Interviewer: The target is a conserved Enterobacteriaceae protein with an FAD/NAD(P)-binding domain.

Target sequence: MKKIAIVGAGPTGIYTLFSLLQQQTPLPISIFEQADEAGVGMPYSDEENSKMMLANIASIEIPPINCTYLEWLQKQEASHLQRYGVKKETLHDRQFLPRILLGEYFRDQFLRLVDQARQQKFAVAVYESCQVTDLQITNAGVMLATNQDLPSETFDLAVIATGHVWPDEEEATRTYFPSPWSGLMESKGRCV

Starting minibinder: MVSREIIEIRNAIVEFFVELVADDEDEKEAMREFYRPRREAAKNATTLREVNRNAQERFAFFRRHTGFFNSPRGQIAKQLSIVEPR

Folding the sequences together gives this model.
Amino acid sequence: MKKIAIVGAGPTGIYTLFSLLQQQTPLPISIFEQADEAGVGMPYSDEENSKMMLANIASIEIPPINCTYLEWLQKQEASHLQRYGVKKETLHDRQFLPRILLGEYFRDQFLRLVDQARQQKFAVAVYESCQVTDLQITNAGVMLATNQDLPSETFDLAVIATGHVWPDEEEATRTYFPSPWSGLMESKGRCV
Amino acid sequence: MVSREIIEIRNAIVEFFVELVADDEDEKEAMREFYRPRREAAKNATTLREVNRNAQERFAFFRRHTGFFNSPRGQIAKQLSIVEPR
């Protein structure tokens, strides 16, 4: 049975997991996330955003998972939304909403996907607070190394879903055209 | 080389993302080419740094689709690399 790694559990990693659940045959899947909580995404974490900072993405632009972001918002308690200045009765799919709510949506959808995968007999392992520091491509597989005291693992396929911002990338050269890798899925502190 | 099962899994992931984020055939073709395995470059890549460098070169090649790849949905495609065994 082919063993799959997903490196990063921000939005791209979540959609990768979602795509794998469409497979007819269950697969072993290992998910590696540098942050304490997989499924939130770096720019939408609570520690990196004020509660009132807006996401620059309307809900109509977010591809659905088990439900749309707007549908998820409509299911939330009105008092919870009001804590972030959001009125449930005026929700629509073109407004820009606080970033923390988008992070909550992705976290909820990620946890639901993991549960669904396990119910469908996928062997899913989630490694939070676990940064993949390197990989090695061989004929026998893709080997992953982490910053945790874990044995290195070999996979038949590895999906890198953290973007391509790594410690030795030349992001300092982005004086007036940043690399599209360095500003997205903020990973500087996570890559070391 | 790479097993037929792995090729099928990779292709299914790619087609899922194509349908997830692309709206027209021009964008779909750009995404399929973006994810196309670069066998010669992959044979030379042995580390994460080299995989990352090859991905940066891919984005430079698709400059005519910069508007799409910088959109919220296109960003998902830019963040994804699929790494196969040799």

Designer: All structures and outcomes here are computed predictions, not measurements.

Interviewer: If the binder carried Ala77 to Gly and Ser81 to Ile, would binding get stronger?

Designer: No, predicted binding stays about the same. Position 77 makes no steady contact either way. Ile81, in the binder's strand, keeps serine's backbone hydrogen bond and packing with target Ile160.

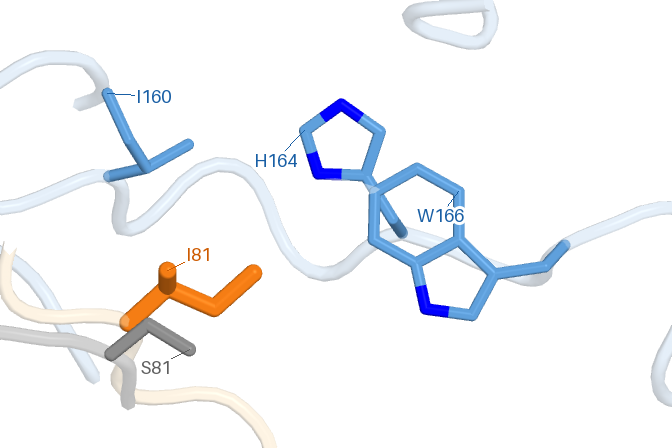
Ser81 to Ile near target Ile160, His164 and Trp166, with old side chains gray, new ones orange and target residues blue. These views use one predicted model apiece and draw its polar contacts as dashes; the discussion ignores those that don't recur across predictions.

Interviewer: Would Thr46 to Arg with Glu84 to Met beat the incumbent, our best design so far?

Designer: Probably not; they're predicted to be even. Loop position 46 bonds to target Ile137 through its backbone, which arginine can also do. Met84 rests on target Leu157, as glutamate does.

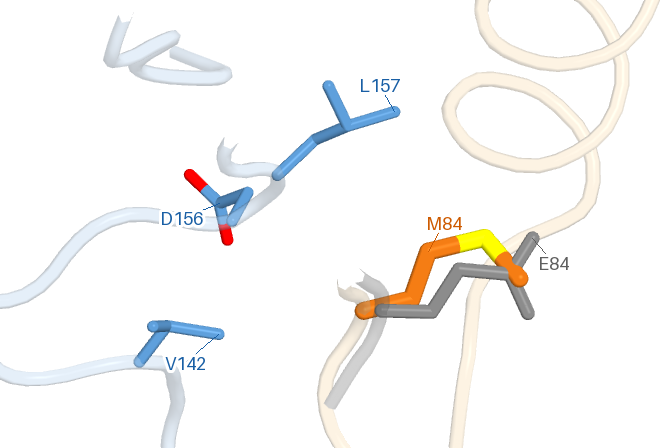
Glu84 to Met near target Val142, Asp156 and Leu157.

Interviewer: Would Thr46 to Arg with Arg53 to Glu hurt binding?

Designer: No real effect is predicted. The backbone bond to target Ile137 survives again, and the charge reversal falls on a helix position with no steady contact.

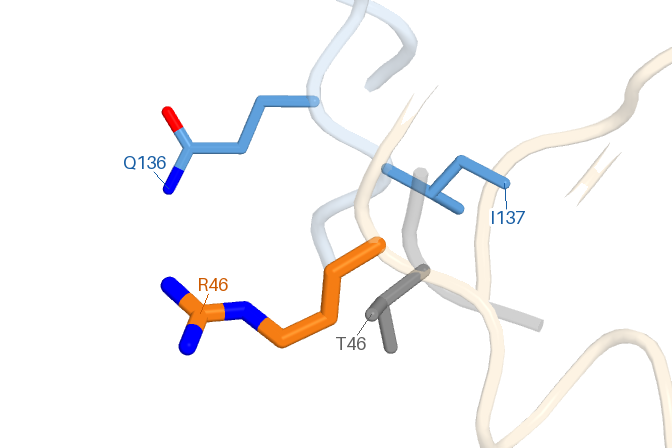
Thr46 to Arg near target Gln136 and Ile137.

Interviewer: Imagine Phe16 to Asn and Phe17 to Tyr. How would affinity compare?

Designer: Predicted affinity is far lower. In the binder's first helix, Phe16 covers target Phe18, Ser19 and Gln22, while Asn16 reaches only Ser19. Tyr17 keeps target Tyr15 but loses Thr16. Reduced nonpolar packing against this target helix is the likely cost.

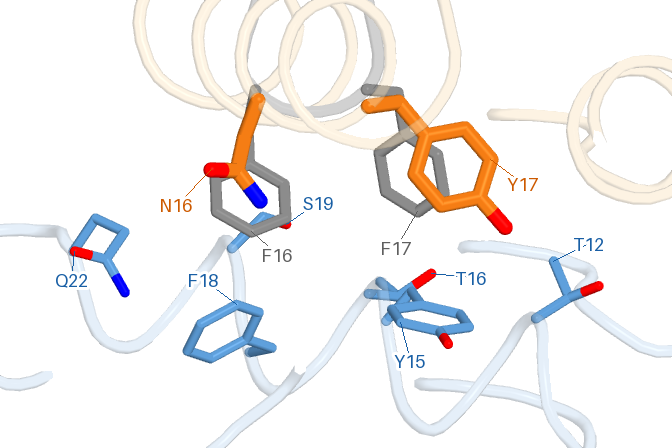
Phe16 to Asn and Phe17 to Tyr near target Tyr15, Thr16, Phe18 and Ser19.

Interviewer: Would Phe17 to Leu and Glu84 to Lys strengthen binding?

Designer: No, it's predicted to weaken. Leu17 also loses target Thr16, and Lys84 only grazes target Leu157 and its neighbors. Either loss could be responsible.

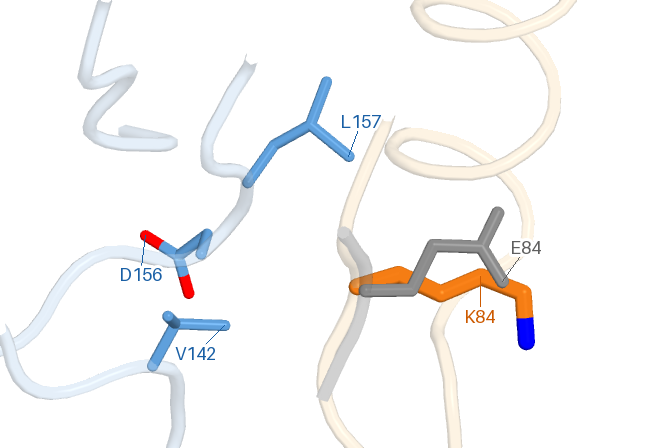
Glu84 to Lys near target Val142, Asp156 and Leu157.

Interviewer: Would a variant with Phe16 to Tyr and Ile76 to His beat the incumbent?

Designer: Probably not; the prediction is a tie. Tyr16 holds target Phe18 and Ser19 and swaps Gln22 for Tyr15, suggesting that an aromatic ring suits this spot. The binder shifts, and position 76, in its fourth helix, leaves target Thr12, Tyr15 and Pro63 for Pro180. A new salt bridge from binder Asp23 to target Lys188 may compensate.

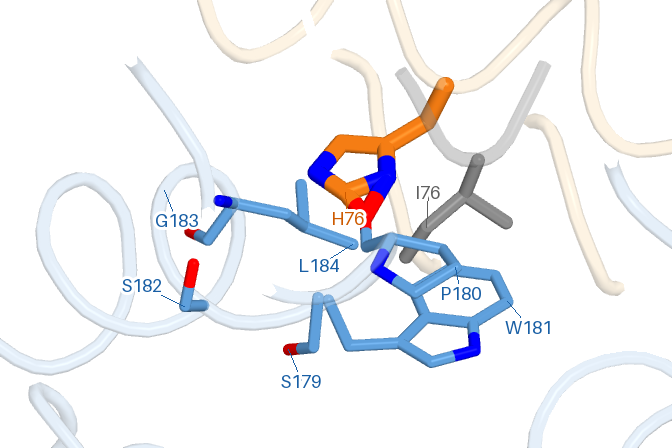
Ile76 to His near target Pro180 and Trp181, with the old binder overlaid on the new pose.

Interviewer: Would Phe59 to Asp and Gln79 to Asn hurt?

Designer: No, predicted binding barely changes. Position 59, in the third helix, has no steady contact in either form. In the fourth helix, Gln79 touches target Thr12, Gly163 and Met185, and the shorter asparagine retains only Gly163.

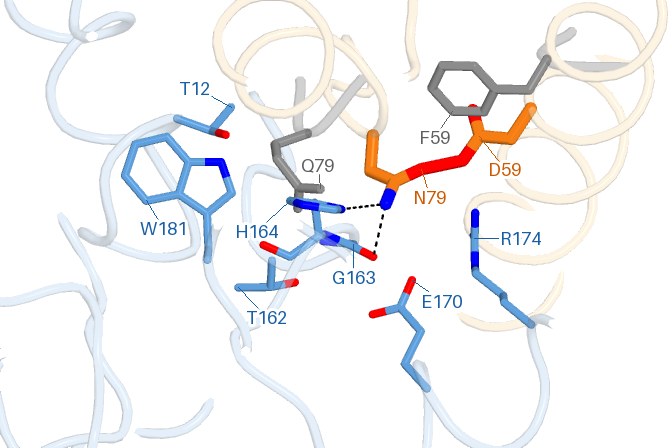
Gln79 to Asn and Phe59 to Asp near target Thr12, Gly163 and Trp181.

Interviewer: How would affinity compare with Arg49 to Lys and Gln79 to His?

Designer: It's computed to be roughly unchanged. The pose moves, Lys49 loses arginine's salt bridge to target Asp168, and His79 keeps only target Gly163. That bridge seems dispensable.

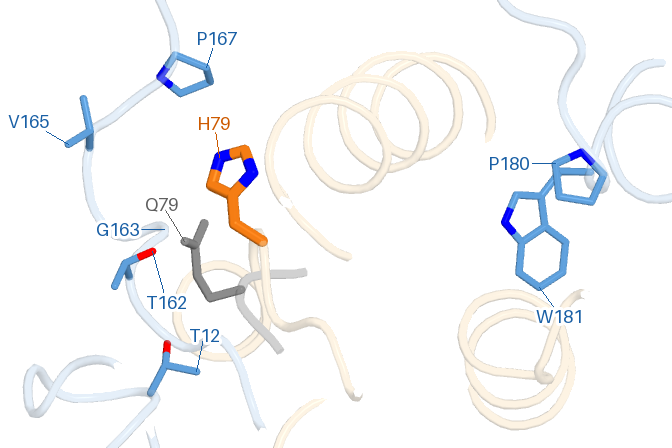
Gln79 to His near target Thr12, Gly163 and Val165.

Interviewer: If the binder carried Asn52 to Arg and Leu80 to Met, would it bind more tightly?

Designer: No, about equally in the prediction. Asn52 hardly reaches the target, whereas the longer arginine hydrogen-bonds to target Thr162. Met80 preserves leucine's packing on target Thr12 and Val159. The extra bond brings no evident net gain.

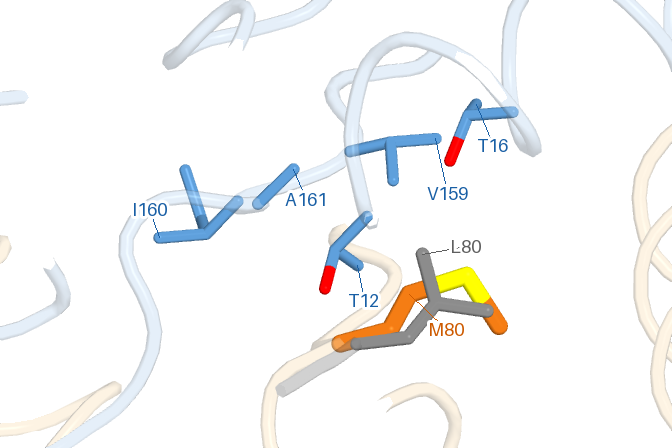
Leu80 to Met near target Thr12 and Val159.

Interviewer: Would Ser81 to Gly with Ile82 to Val beat the incumbent?

Designer: Probably not; it's predicted to fall short. Gly81 keeps the backbone bond to target Ile160 but loses the packing, while Val82 still meets target Leu157. Binder Arg86 also loses its backbone bond to target Thr138. Glycine's flexibility may loosen the strand, though valine could contribute.

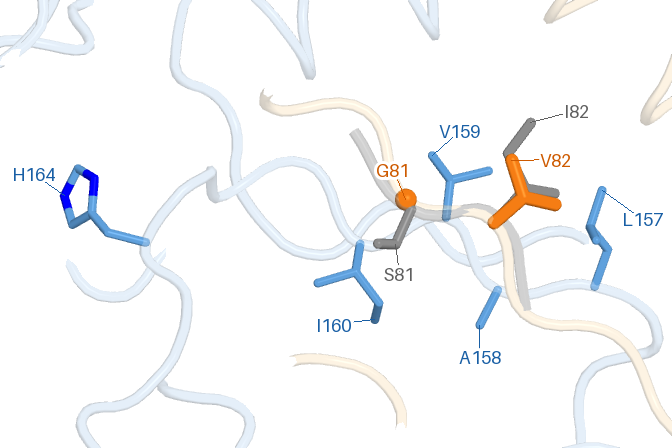
Ser81 to Gly and Ile82 to Val near target Leu157, Val159 and Ile160.

Interviewer: Would Gln79 to Pro and Ser81 to Ile hurt?

Designer: No, they're predicted to help, and this becomes the incumbent. The binder repositions, with Pro79 leaving glutamine's partners for target Trp166, which binder Phe59 now touches too. Ile81 keeps both contacts with target Ile160, and its branched side chain suits a strand. Its earlier trial was neutral, so the gain may need the proline or the combination.

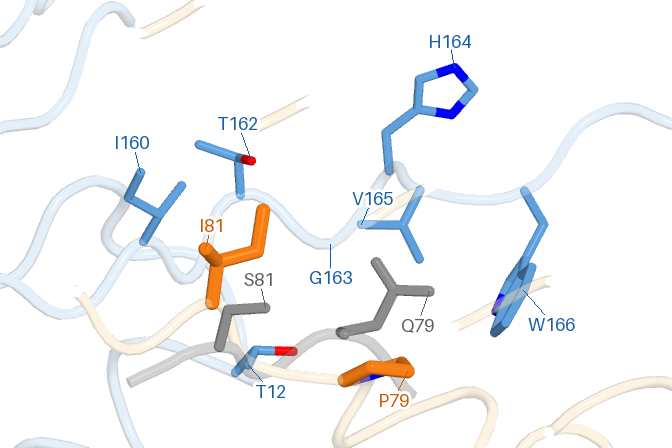
Gln79 to Pro and Ser81 to Ile near target Thr12, Ile160 and Trp166.

Interviewer: Imagine that incumbent with Thr47 to Gln and Val83 to Phe. How does affinity compare?

Designer: It's far lower in the prediction. Val83 nestles among target Ile137, Val142, Ala158 and Ile160, with a backbone bond to Ala158. Phe83 loses all of that as the binder moves, presumably because the ring is too bulky. Position 47, in a loop, loses only a faint touch on target Asp134 and Leu135.

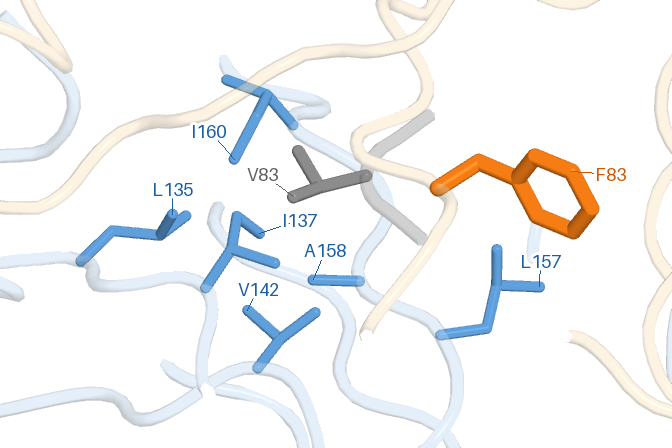
Val83 to Phe near target Ile137, Val142, Ala158 and Ile160.

Interviewer: Would Ile76 to Pro and Arg86 to Trp strengthen binding?

Designer: No, weaker binding is predicted. In the incumbent, Ile76 lies against target Tyr15, Ile57 and Ile62 and makes a backbone hydrogen bond to Thr12. Pro76 has no steady contact in the shifted pose, and may distort its helix. Trp86 adds packing on target Ile137 but drops the backbone bond to Thr138.

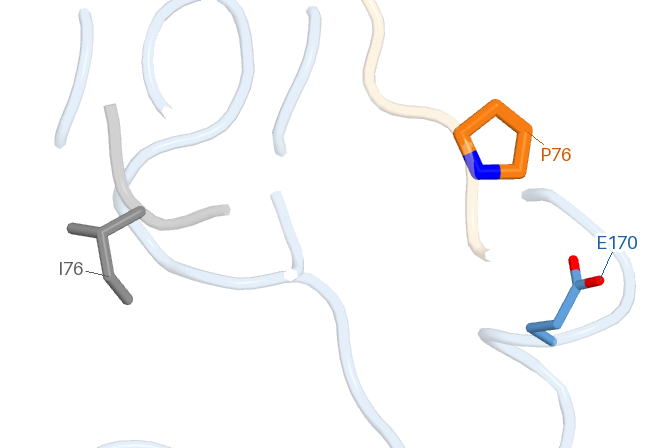
Ile76 to Pro near target Glu170, with the old binder overlaid on the new pose.

Interviewer: Would Leu20 to Phe with Leu48 to Asn beat the incumbent?

Designer: Probably not; it's expected to bind less well. Leu20 sits against target Tyr15 and Pro63, while Phe20 merely brushes Pro63 and Pro64. Leu48, in the third helix, packs against target Asp134 and Leu135, while Asn48 has only a backbone bond to Leu135. The pose changes, and both leucines look like the better fit.

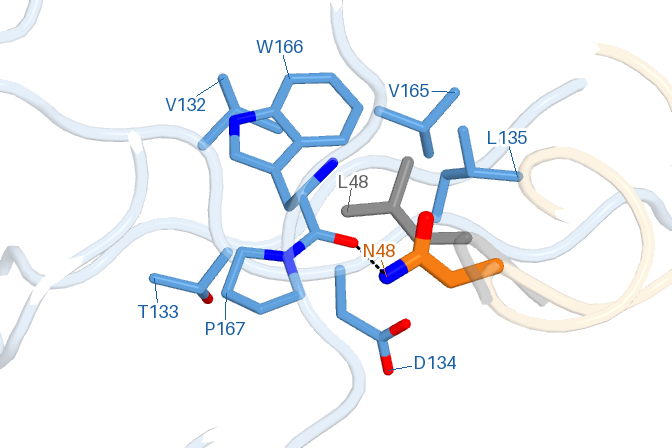
Leu48 to Asn near target Val132, Asp134 and Leu135.

Interviewer: Would Phe59 to Leu and Pro79 to Val hurt?

Designer: Yes, they're predicted to hurt. Both positions let go of target Trp166 as the binder shifts. Leu59 finds no steady partner, and Val79 moves to target Thr12 and Pro180. Those replacement contacts apparently don't make up the loss.

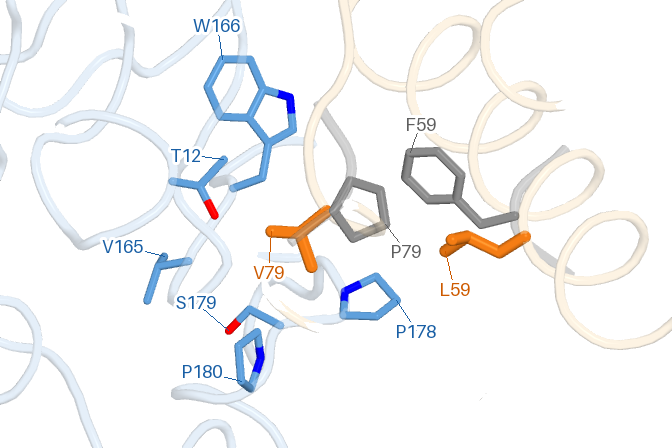
Pro79 to Val and Phe59 to Leu near target Thr12, Trp166 and Pro180.

Interviewer: How would affinity compare with Leu48 to Glu and Glu84 to Asp?

Designer: Predicted affinity drops sharply. Glu48 loses leucine's contacts with target Asp134 and Leu135, and the binder is displaced. A negative charge probably suits neither that acidic neighbor nor the nonpolar one. Position 84 touches the target only lightly either way.

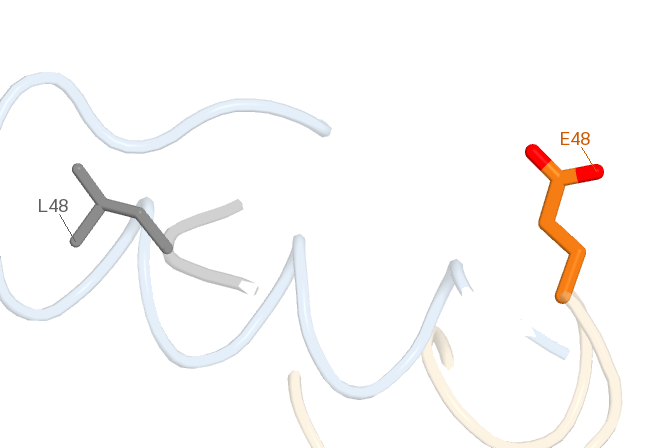
Leu48 to Glu, with the old binder overlaid on the new pose and no target residue close enough to draw.

Interviewer: If the binder carried Phe59 to Asn and Pro79 to Asn, would binding get stronger?

Designer: Yes, it's predicted to, making this the incumbent. Both positions again leave target Trp166, so those contacts aren't essential. Asn59 has no steady partner, but Asn79 packs against target Thr12 and Gly163 and hydrogen-bonds to the backbone of Gly163 and His164, which valine's side chain cannot do. In the new pose, binder Leu48 also gains target Val132 and Ile160. Asn79 was neutral alongside Asp59 and Ser81, so its value probably depends on context.

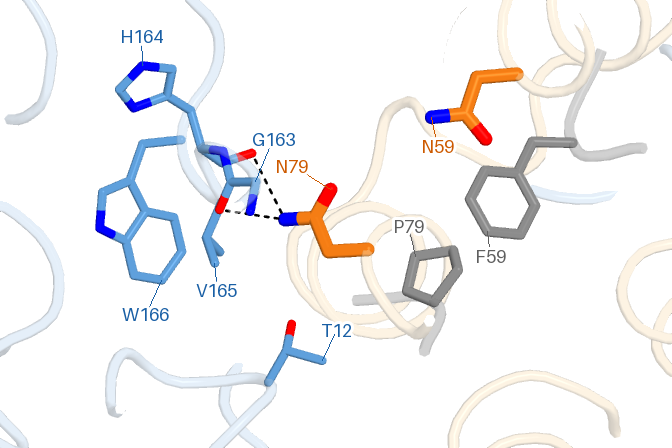
Pro79 to Asn and Phe59 to Asn near target Thr12, Gly163, His164 and Trp166.

Interviewer: Which design is best overall?

Designer: That one, carrying Phe59 to Asn, Gln79 to Asn and Ser81 to Ile. It's predicted to bind far better than the start, with a confidently modelled interface.

Final sequence: MVSREIIEIRNAIVEFFVELVADDEDEKEAMREFYRPRREAAKNATTLREVNRNAQERNAFFRRHTGFFNSPRGQIAKNLIIVEPR

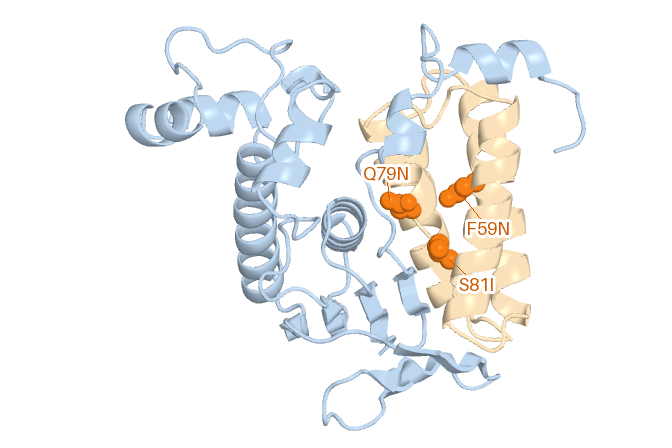
The final complex, with the target pale blue, the binder pale orange and side chains that differ from the start as orange spheres.

Interviewer: What does this target want from a binder?

Designer: The predictions favor a binder strand paired with target Ala158 and Ile160, with a compact nonpolar residue like Val83 and a packing side chain at 81. They favor aromatic rings at binder positions 16 and 17 against the target helix around Tyr15, and leucines at 20 and 48, beside target Pro63 and Leu135 respectively. Ile76 packs around target Thr12 and Tyr15, though histidine is tolerated. Alongside Asn59 and Ile81, they favor asparagine at 79, bonding to the target backbone at Gly163 and His164.

They argue against bulk at 83, polar or acidic residues at 48, a small polar residue at 16, proline at 76 and glycine at 81. Since every trial pairs two substitutions, these individual assignments remain inferences.